# Reshaping a minibinder against methionine aminopeptidase

The target is methionine aminopeptidase from the Parcubacteria group.

Target sequence: MIAKTKKEIDILREGGRRLATHLQELSKMVKPGVTAHELEEKARAMVERDGDTPAFLHYRDSRAGDPYPSALCVSINDVIVHSPASENGGVIAEGDVVSLDFGIKHKGFYTDHAVTLIAGKKRDPKDEQMVKATYEATEAGIAAARLGNTTGDIGEAVEKVAKKYGLGFPKNLSGHGVGKKVHEEPHVPNYRDPRFDEPLEEGLVIAIEPMFARGSGDLYVDDDGHSYRTKDGSRTAHVEHTIIVTKNGPEILTKV

Starting binder sequence: RIKRVRMTLDEFLKAGGLDLSYDELLELARELDGDDDDDDDYIVEVYDEDDNLVFREFLFMEYV

Predicted complex (target, then binder):
Amino acid sequence: MIAKTKKEIDILREGGRRLATHLQELSKMVKPGVTAHELEEKARAMVERDGDTPAFLHYRDSRAGDPYPSALCVSINDVIVHSPASENGGVIAEGDVVSLDFGIKHKGFYTDHAVTLIAGKKRDPKDEQMVKATYEATEAGIAAARLGNTTGDIGEAVEKVAKKYGLGFPKNLSGHGVGKKVHEEPHVPNYRDPRFDEPLEEGLVIAIEPMFARGSGDLYVDDDGHSYRTKDGSRTAHVEHTIIVTKNGPEILTKV
Amino acid sequence: RIKRVRMTLDEFLKAGGLDLSYDELLELARELDGDDDDDDDYIVEVYDEDDNLVFREFLFMEYV
């Protein structure tokens, strides 16, 4: 959306703050032996307690997707995004790379946020580097999200971090506009793609969401019809913020 | 336009299966459609002999 009024922006800020708080609480639960289903139950309870709505539950993209069956995505290891926590709940194991992706509707407006962390203490240094690189790329993409730039400049900033660390990324997944709906125009690419080169305007609300893999980053959709999995079985990370473009640069909405 | 391209599991495995890159699968989808338009978007769906969906890939930019 293009947020035009202080009232709209203040609602987006509060929604983003609540969502970031929820992901901090969910992150504390990520330990060996915890199930994705337990995380789903907690996510639903927190949103209901606050009088908000889960953004992803029953969401249907206008393209070619079935309604999403969960409020929370819990994507583990070679699953990069969209694993429905209520349906594909595995048990978190020591050293698992766990991505939590969540969205809420607060007073009519949507925000979207994802974090990645490694469960337990026995951690592969290459997984730690990938997770750090994914956060660095998210910061780089956000820093590029200023007036006078395009969504292509965001994609280039993210792509440079992927190349710096020798990480793969999917070619067919992007960030997006958000606010009135979960998914809106524009596409926010994670690499320089001439097809997706839209000017950034004041008040534009977008999700910036780098997705990295330790392999090629080529994906397929799993048997559940929702989960994106690496073809080569390589481990993955996903990080996302909802931001607003202001006269003074990007403002992160999904923060405490 | 989004076009659905259907394959049997045997056709998919003979073409390379999961070893196919995104670009290789896109080229295969264009060949099977018989259309040379580079702007077409594809969904590739692979079915086993019992008509169960066993593989799907979206060959266009999708929102996450």

All structures and binding effects described here are computed predictions, not measurements.

## The C-terminal loop and the strand leading into it

Trial 1 makes the swap F60D in the starting design, and the predicted effect is negative. Phe60, in the binder's C-terminal loop, rests against the target's Arg63. Aspartate could in principle pair with that arginine, but the variant has no reliably modelled position on the target. A small, charged group appears to be a poor substitute for the ring.

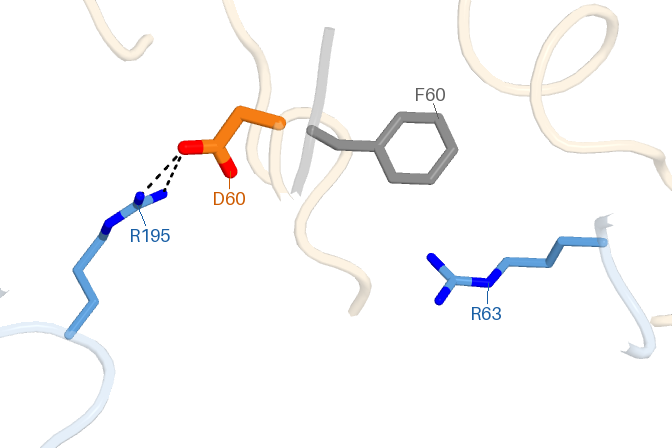
F60D beside target Arg63 and Arg195, with the old side chain in gray, the new one in orange and target residues in blue. In every panel, a dashed line is a polar contact in that particular model; the description keeps to bonds found in a majority of the models.

Trial 2 combines I2D with Y63R and underperforms the starting design in silico. Ile2, in the binder's first strand, touches target Arg63, while the loop residue Tyr63 lies against target His176, His183, Glu184 and His187. The variant cannot be placed with confidence. Losing an aromatic ring among the histidines is a plausible cause, but the two swaps cannot be separated.

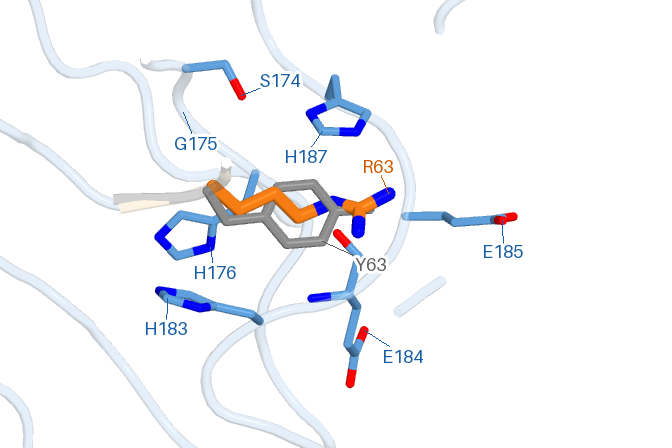
Y63R among target His176, His183, Glu184 and His187.

Trial 3 pairs L18M with F58V and is predicted to be very helpful. In a separate binder loop, Leu18 touches target Tyr220, and the longer, flexible methionine reaches target Lys231 as well. In the binder's third strand, Val58 gives up the phenylalanine's contacts with target Val221 and Tyr228 but keeps the backbone hydrogen bond to target Asn172. Binder Ile2 also leaves target Arg63. The gain could reflect methionine's reach, valine's preference for strands, or both. This design becomes the current lead.

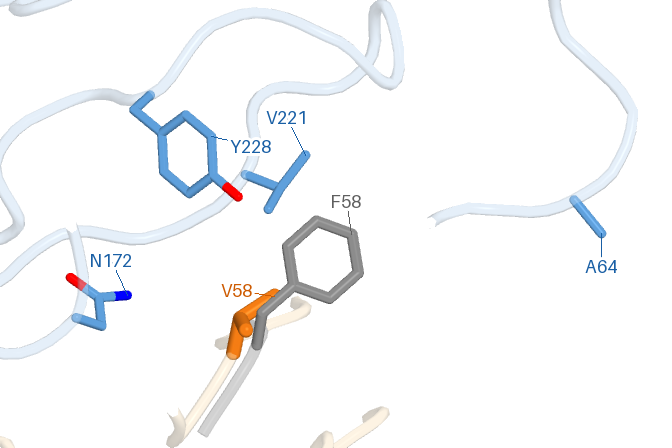
F58V with target Asn172, Val221 and Tyr228.

In trial 4, L20Q and V64L together are predicted to be harmful. Binder loop residue 20 bonds to target Lys231 through its backbone, before and after. Binder Val64 sits in a pocket of target Val81, His82, Leu173, Glu209 and Met211; leucine keeps these neighbours and the backbone hydrogen bonds, and adds target His238. No lost contact explains the result. Leucine may crowd the pocket, or glutamine may suit the binder's fold less well. Neither is kept.

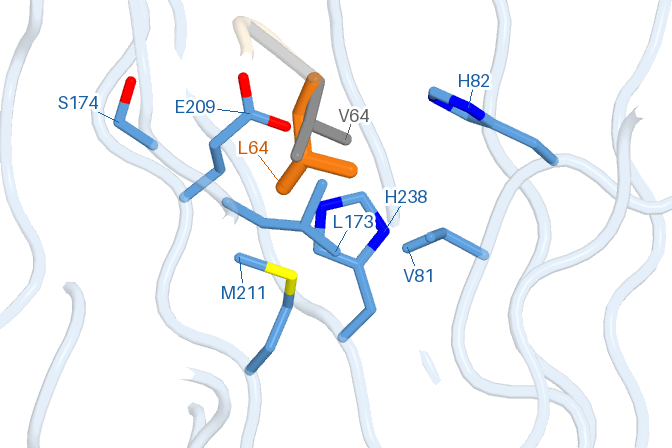
V64L with target Val81, His82, Leu173, Glu209, Met211 and His238.

Trial 5, R56E, has a strongly negative predicted effect. Arg56, in the binder's third strand, lies against target Val221, and their backbones share a hydrogen bond. Glu56 loses that bond and only grazes target Tyr220 and Val221. A side-chain swap can thus undo a backbone interaction, perhaps because the shorter, oppositely charged glutamate no longer holds the strands together. Arg56 stays.

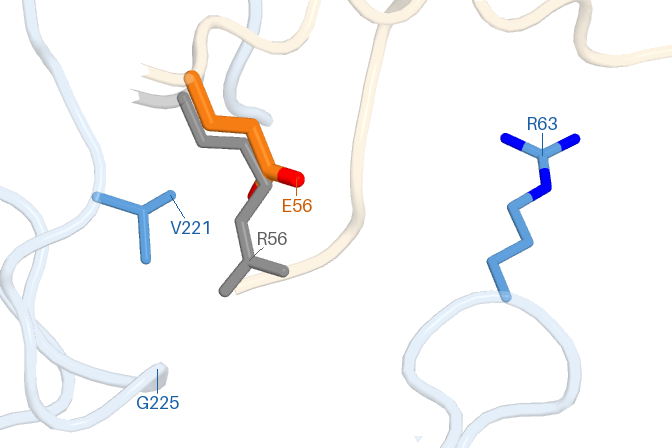
R56E near target Arg63, Val221 and Gly225.

Trial 6 introduces M18V and F60S, and greatly underperforms the current lead in silico. Before the swaps, binder Met18 contacts target Tyr220 and Lys231, while binder Phe60 now only brushes target Asn172. Afterwards, no dependable bound arrangement emerges. Valine may be too short to replace methionine. Alternatively, since trial 1 also suffers with a small polar residue at position 60, the ring may help shape the loop. Both swaps are dropped.

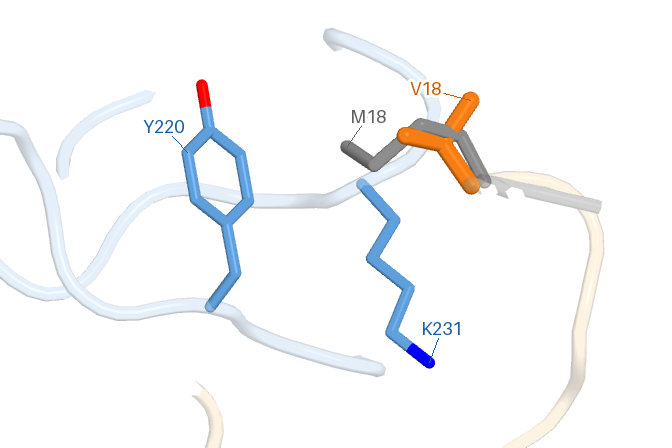
M18V beside target Tyr220 and Lys231, with the variant laid onto the earlier design's pose.

## Binder residues 61 to 63 and the target's histidine-rich surface

Trial 7 tests Y63H, which is predicted to be very harmful. Like the tyrosine, binder His63 contacts target His176, His183 and His187. It adds a hydrogen bond to His187 but loses target Glu184, and elsewhere binder Ile2 regains target Arg63. The larger tyrosine seems to cover this surface in a way that a new hydrogen bond cannot make up for, and it stays in the lead.

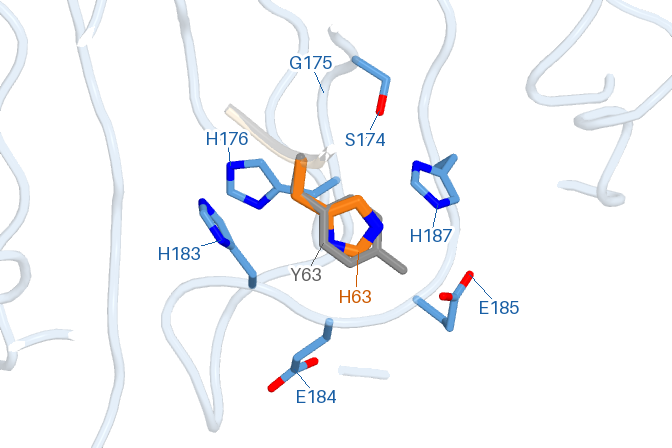
Y63H with target His176, His183, Glu184 and His187.

For trial 8, M61F with Y63W, the predicted effect is strongly negative. Binder Met61 nestles among target Lys171, Asn172, Leu173, Ser174, His187, Tyr191 and Phe196, next to the histidines that meet binder Tyr63. With both side chains enlarged, the binder's placement becomes uncertain. Crowding is a reasonable inference, though this trial cannot say at which site. The lead is unchanged.

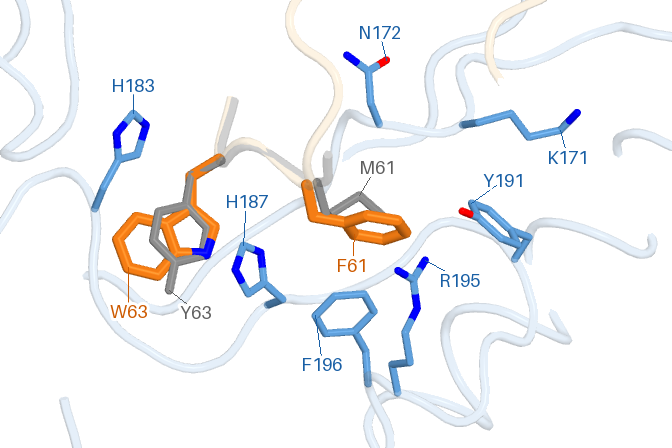
M61F and Y63W near target Asn172, His183, His187, Tyr191 and Phe196.

Trial 9 makes E62S and Y63S, and underperforms by a wide margin in silico. Binder Glu62 forms backbone hydrogen bonds with target Asn172 and Ser174, and also bonds to target Tyr228. The double serine variant yields no trustworthy model of the complex and is set aside. Removing the ring from binder position 63 is a likely cost, given trial 7, but Ser62 may contribute too.

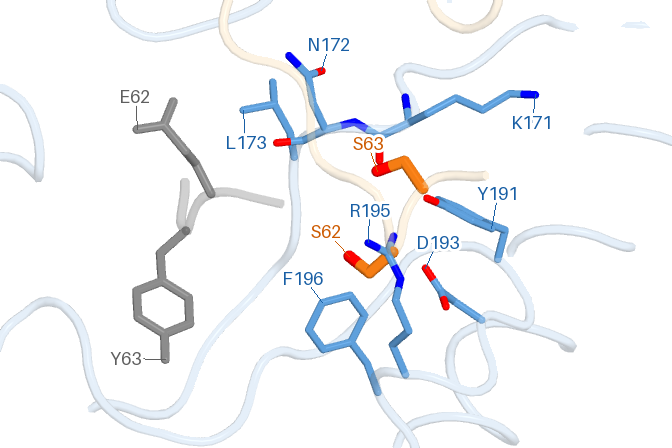
Y63S and E62S, with the variant laid onto the earlier design's pose, shown with target Lys171, Asn172, Leu173, Tyr191 and Phe196.

Trial 10 takes M61F alone, and the swap is predicted to be very harmful. The binder again lacks a well-defined position on the target. Methionine can bend to fit between target Leu173, His187, Tyr191 and Phe196, where a rigid ring probably cannot. This swap is enough to account for trial 8, leaving the effect of Y63W unknown. Met61 is retained.

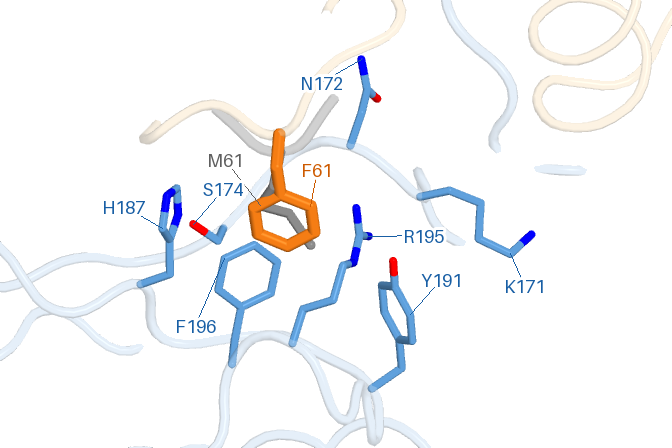
M61F among target Asn172, Ser174, His187, Tyr191 and Phe196.

Trial 11, E62V, outperforms the current lead in silico. Binder Val62 keeps the backbone pairing with target Asn172 and Ser174 and loses the hydrogen bond to target Tyr228, which therefore appears dispensable. Valine branches close to the backbone and favors an extended chain, so it may steady the shape needed for pairing. E62V joins L18M and F58V in the lead.

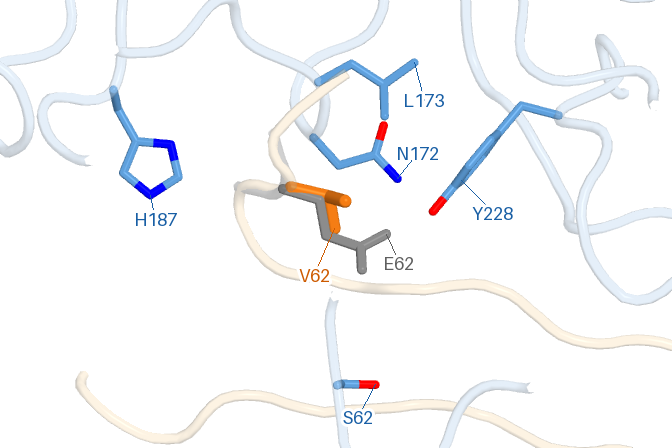
E62V with target Asn172, Leu173, His187 and Tyr228.

## The Tyr220 patch and the binder's outer surface

Trial 12 makes the swap E57F, and the predicted effect is positive. Glu57, in the binder's third strand, touches target Leu219 and forms a salt bridge with target Lys231. Phe57 instead lies against target Tyr220 and Lys231, the patch that binder Met18 also meets. Exposed salt bridges compete with water, so covering a tyrosine ring and the hydrocarbon part of a lysine may be worth more. The swap is carried forward.

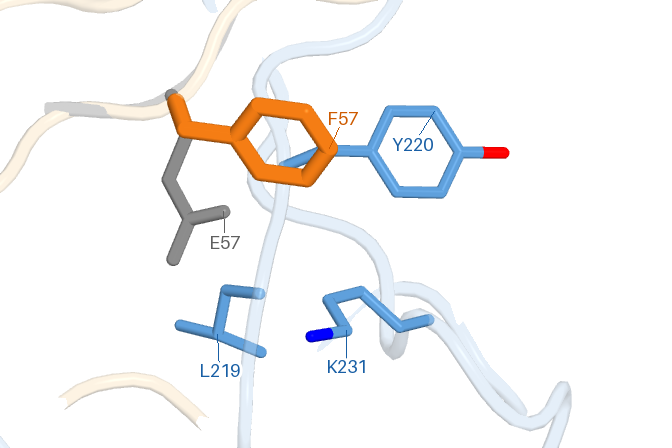
E57F beside target Leu219, Tyr220 and Lys231.

Trial 13 combines E11D and Y22F, which are predicted to be harmless but bring no clear gain. Residue 11, in the binder's first helix, has no lasting target contact in either form. In the second helix, Phe22 matches Tyr22, touching target Lys171 and Asn172 and bonding through its backbone to target Asp218. The hydroxyl seems to add little, and the lead stays as it is.

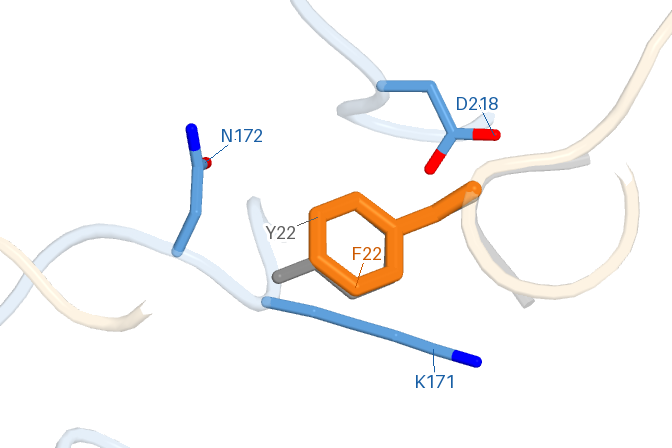
Y22F with target Lys171, Asn172 and Asp218.

In trial 14, D41E and E49K have a neutral predicted effect. Position 41 lies in the binder's second strand and position 49 in a loop. Neither engages the target consistently before or after, which probably explains why even a charge reversal is tolerated. Neither swap is adopted.

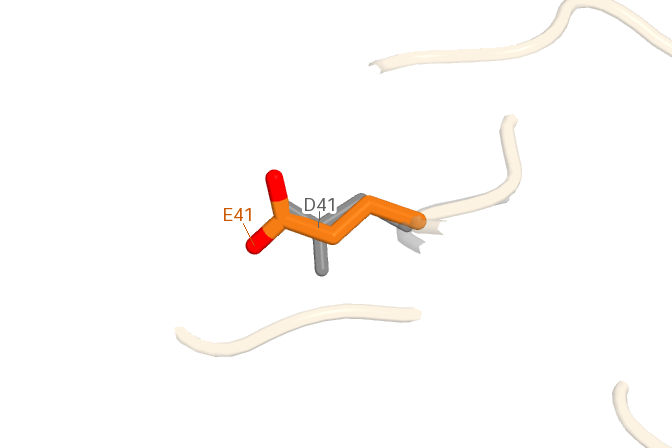
D41E, with no target residue close enough to be drawn.

Trial 15 makes D41E alone and performs about as well as the current lead in silico. Asp41 has no stable partner on the target, whereas the longer Glu41 here forms a salt bridge with target Arg63. The same glutamate shows no such bridge in trial 14, suggesting a marginal interaction. The swap is not kept.

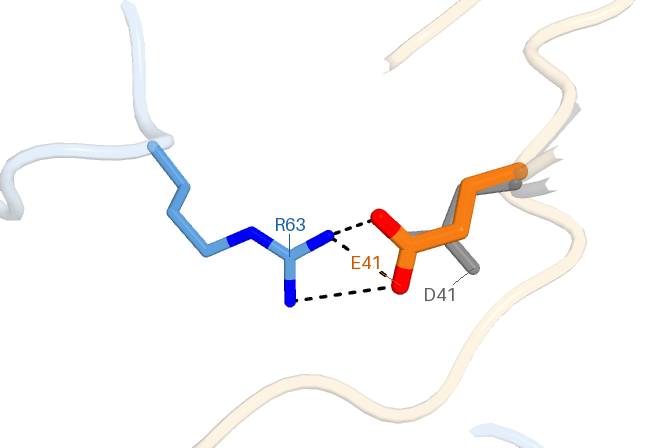
D41E beside target Arg63.

## What this target wants from a binder

The best design overall comes from trial 12 and carries L18M, E57F, F58V and E62V. It far outperforms the starting design in silico, and its interface is modelled with confidence.

Final binder sequence: RIKRVRMTLDEFLKAGGMDLSYDELLELARELDGDDDDDDDYIVEVYDEDDNLVFRFVLFMVYV

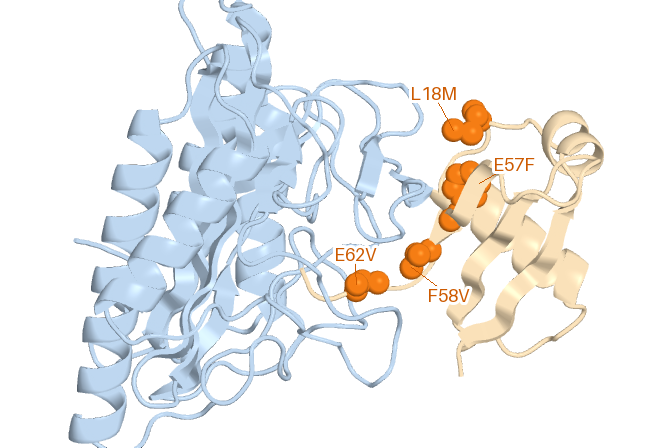
The whole final complex, with the target in pale blue, the binder in pale orange and side chains that differ from the start as orange spheres.

The predictions favor a C-terminal loop with closely fitted side chains: flexible Met61 beside target Tyr191 and Phe196, aromatic Tyr63 against the target's histidines, and compact Val64 in the pocket by target Val81 and Met211. The evidence for Val64 is less direct, since it changes only alongside another swap. At binder position 62, valine is preferred to glutamate, with the backbone still paired to target Asn172 and Ser174.

They also favor hydrophobic cover for target Tyr220 and Lys231, supplied by binder Met18 and Phe57, with binder Phe55 also on Tyr220. Binder Arg56 maintains the backbone pairing with target Val221, and binder Val58 bonds through its backbone to target Asn172. Met18 and Val58 are supported only as a pair.

The changes to avoid, according to the predictions, are phenylalanine at binder position 61, histidine at 63, glutamate at 56 and aspartate at 60. An added hydrogen bond or salt bridge does not by itself improve predicted binding here; side-chain fit and intact backbone pairing appear to matter more.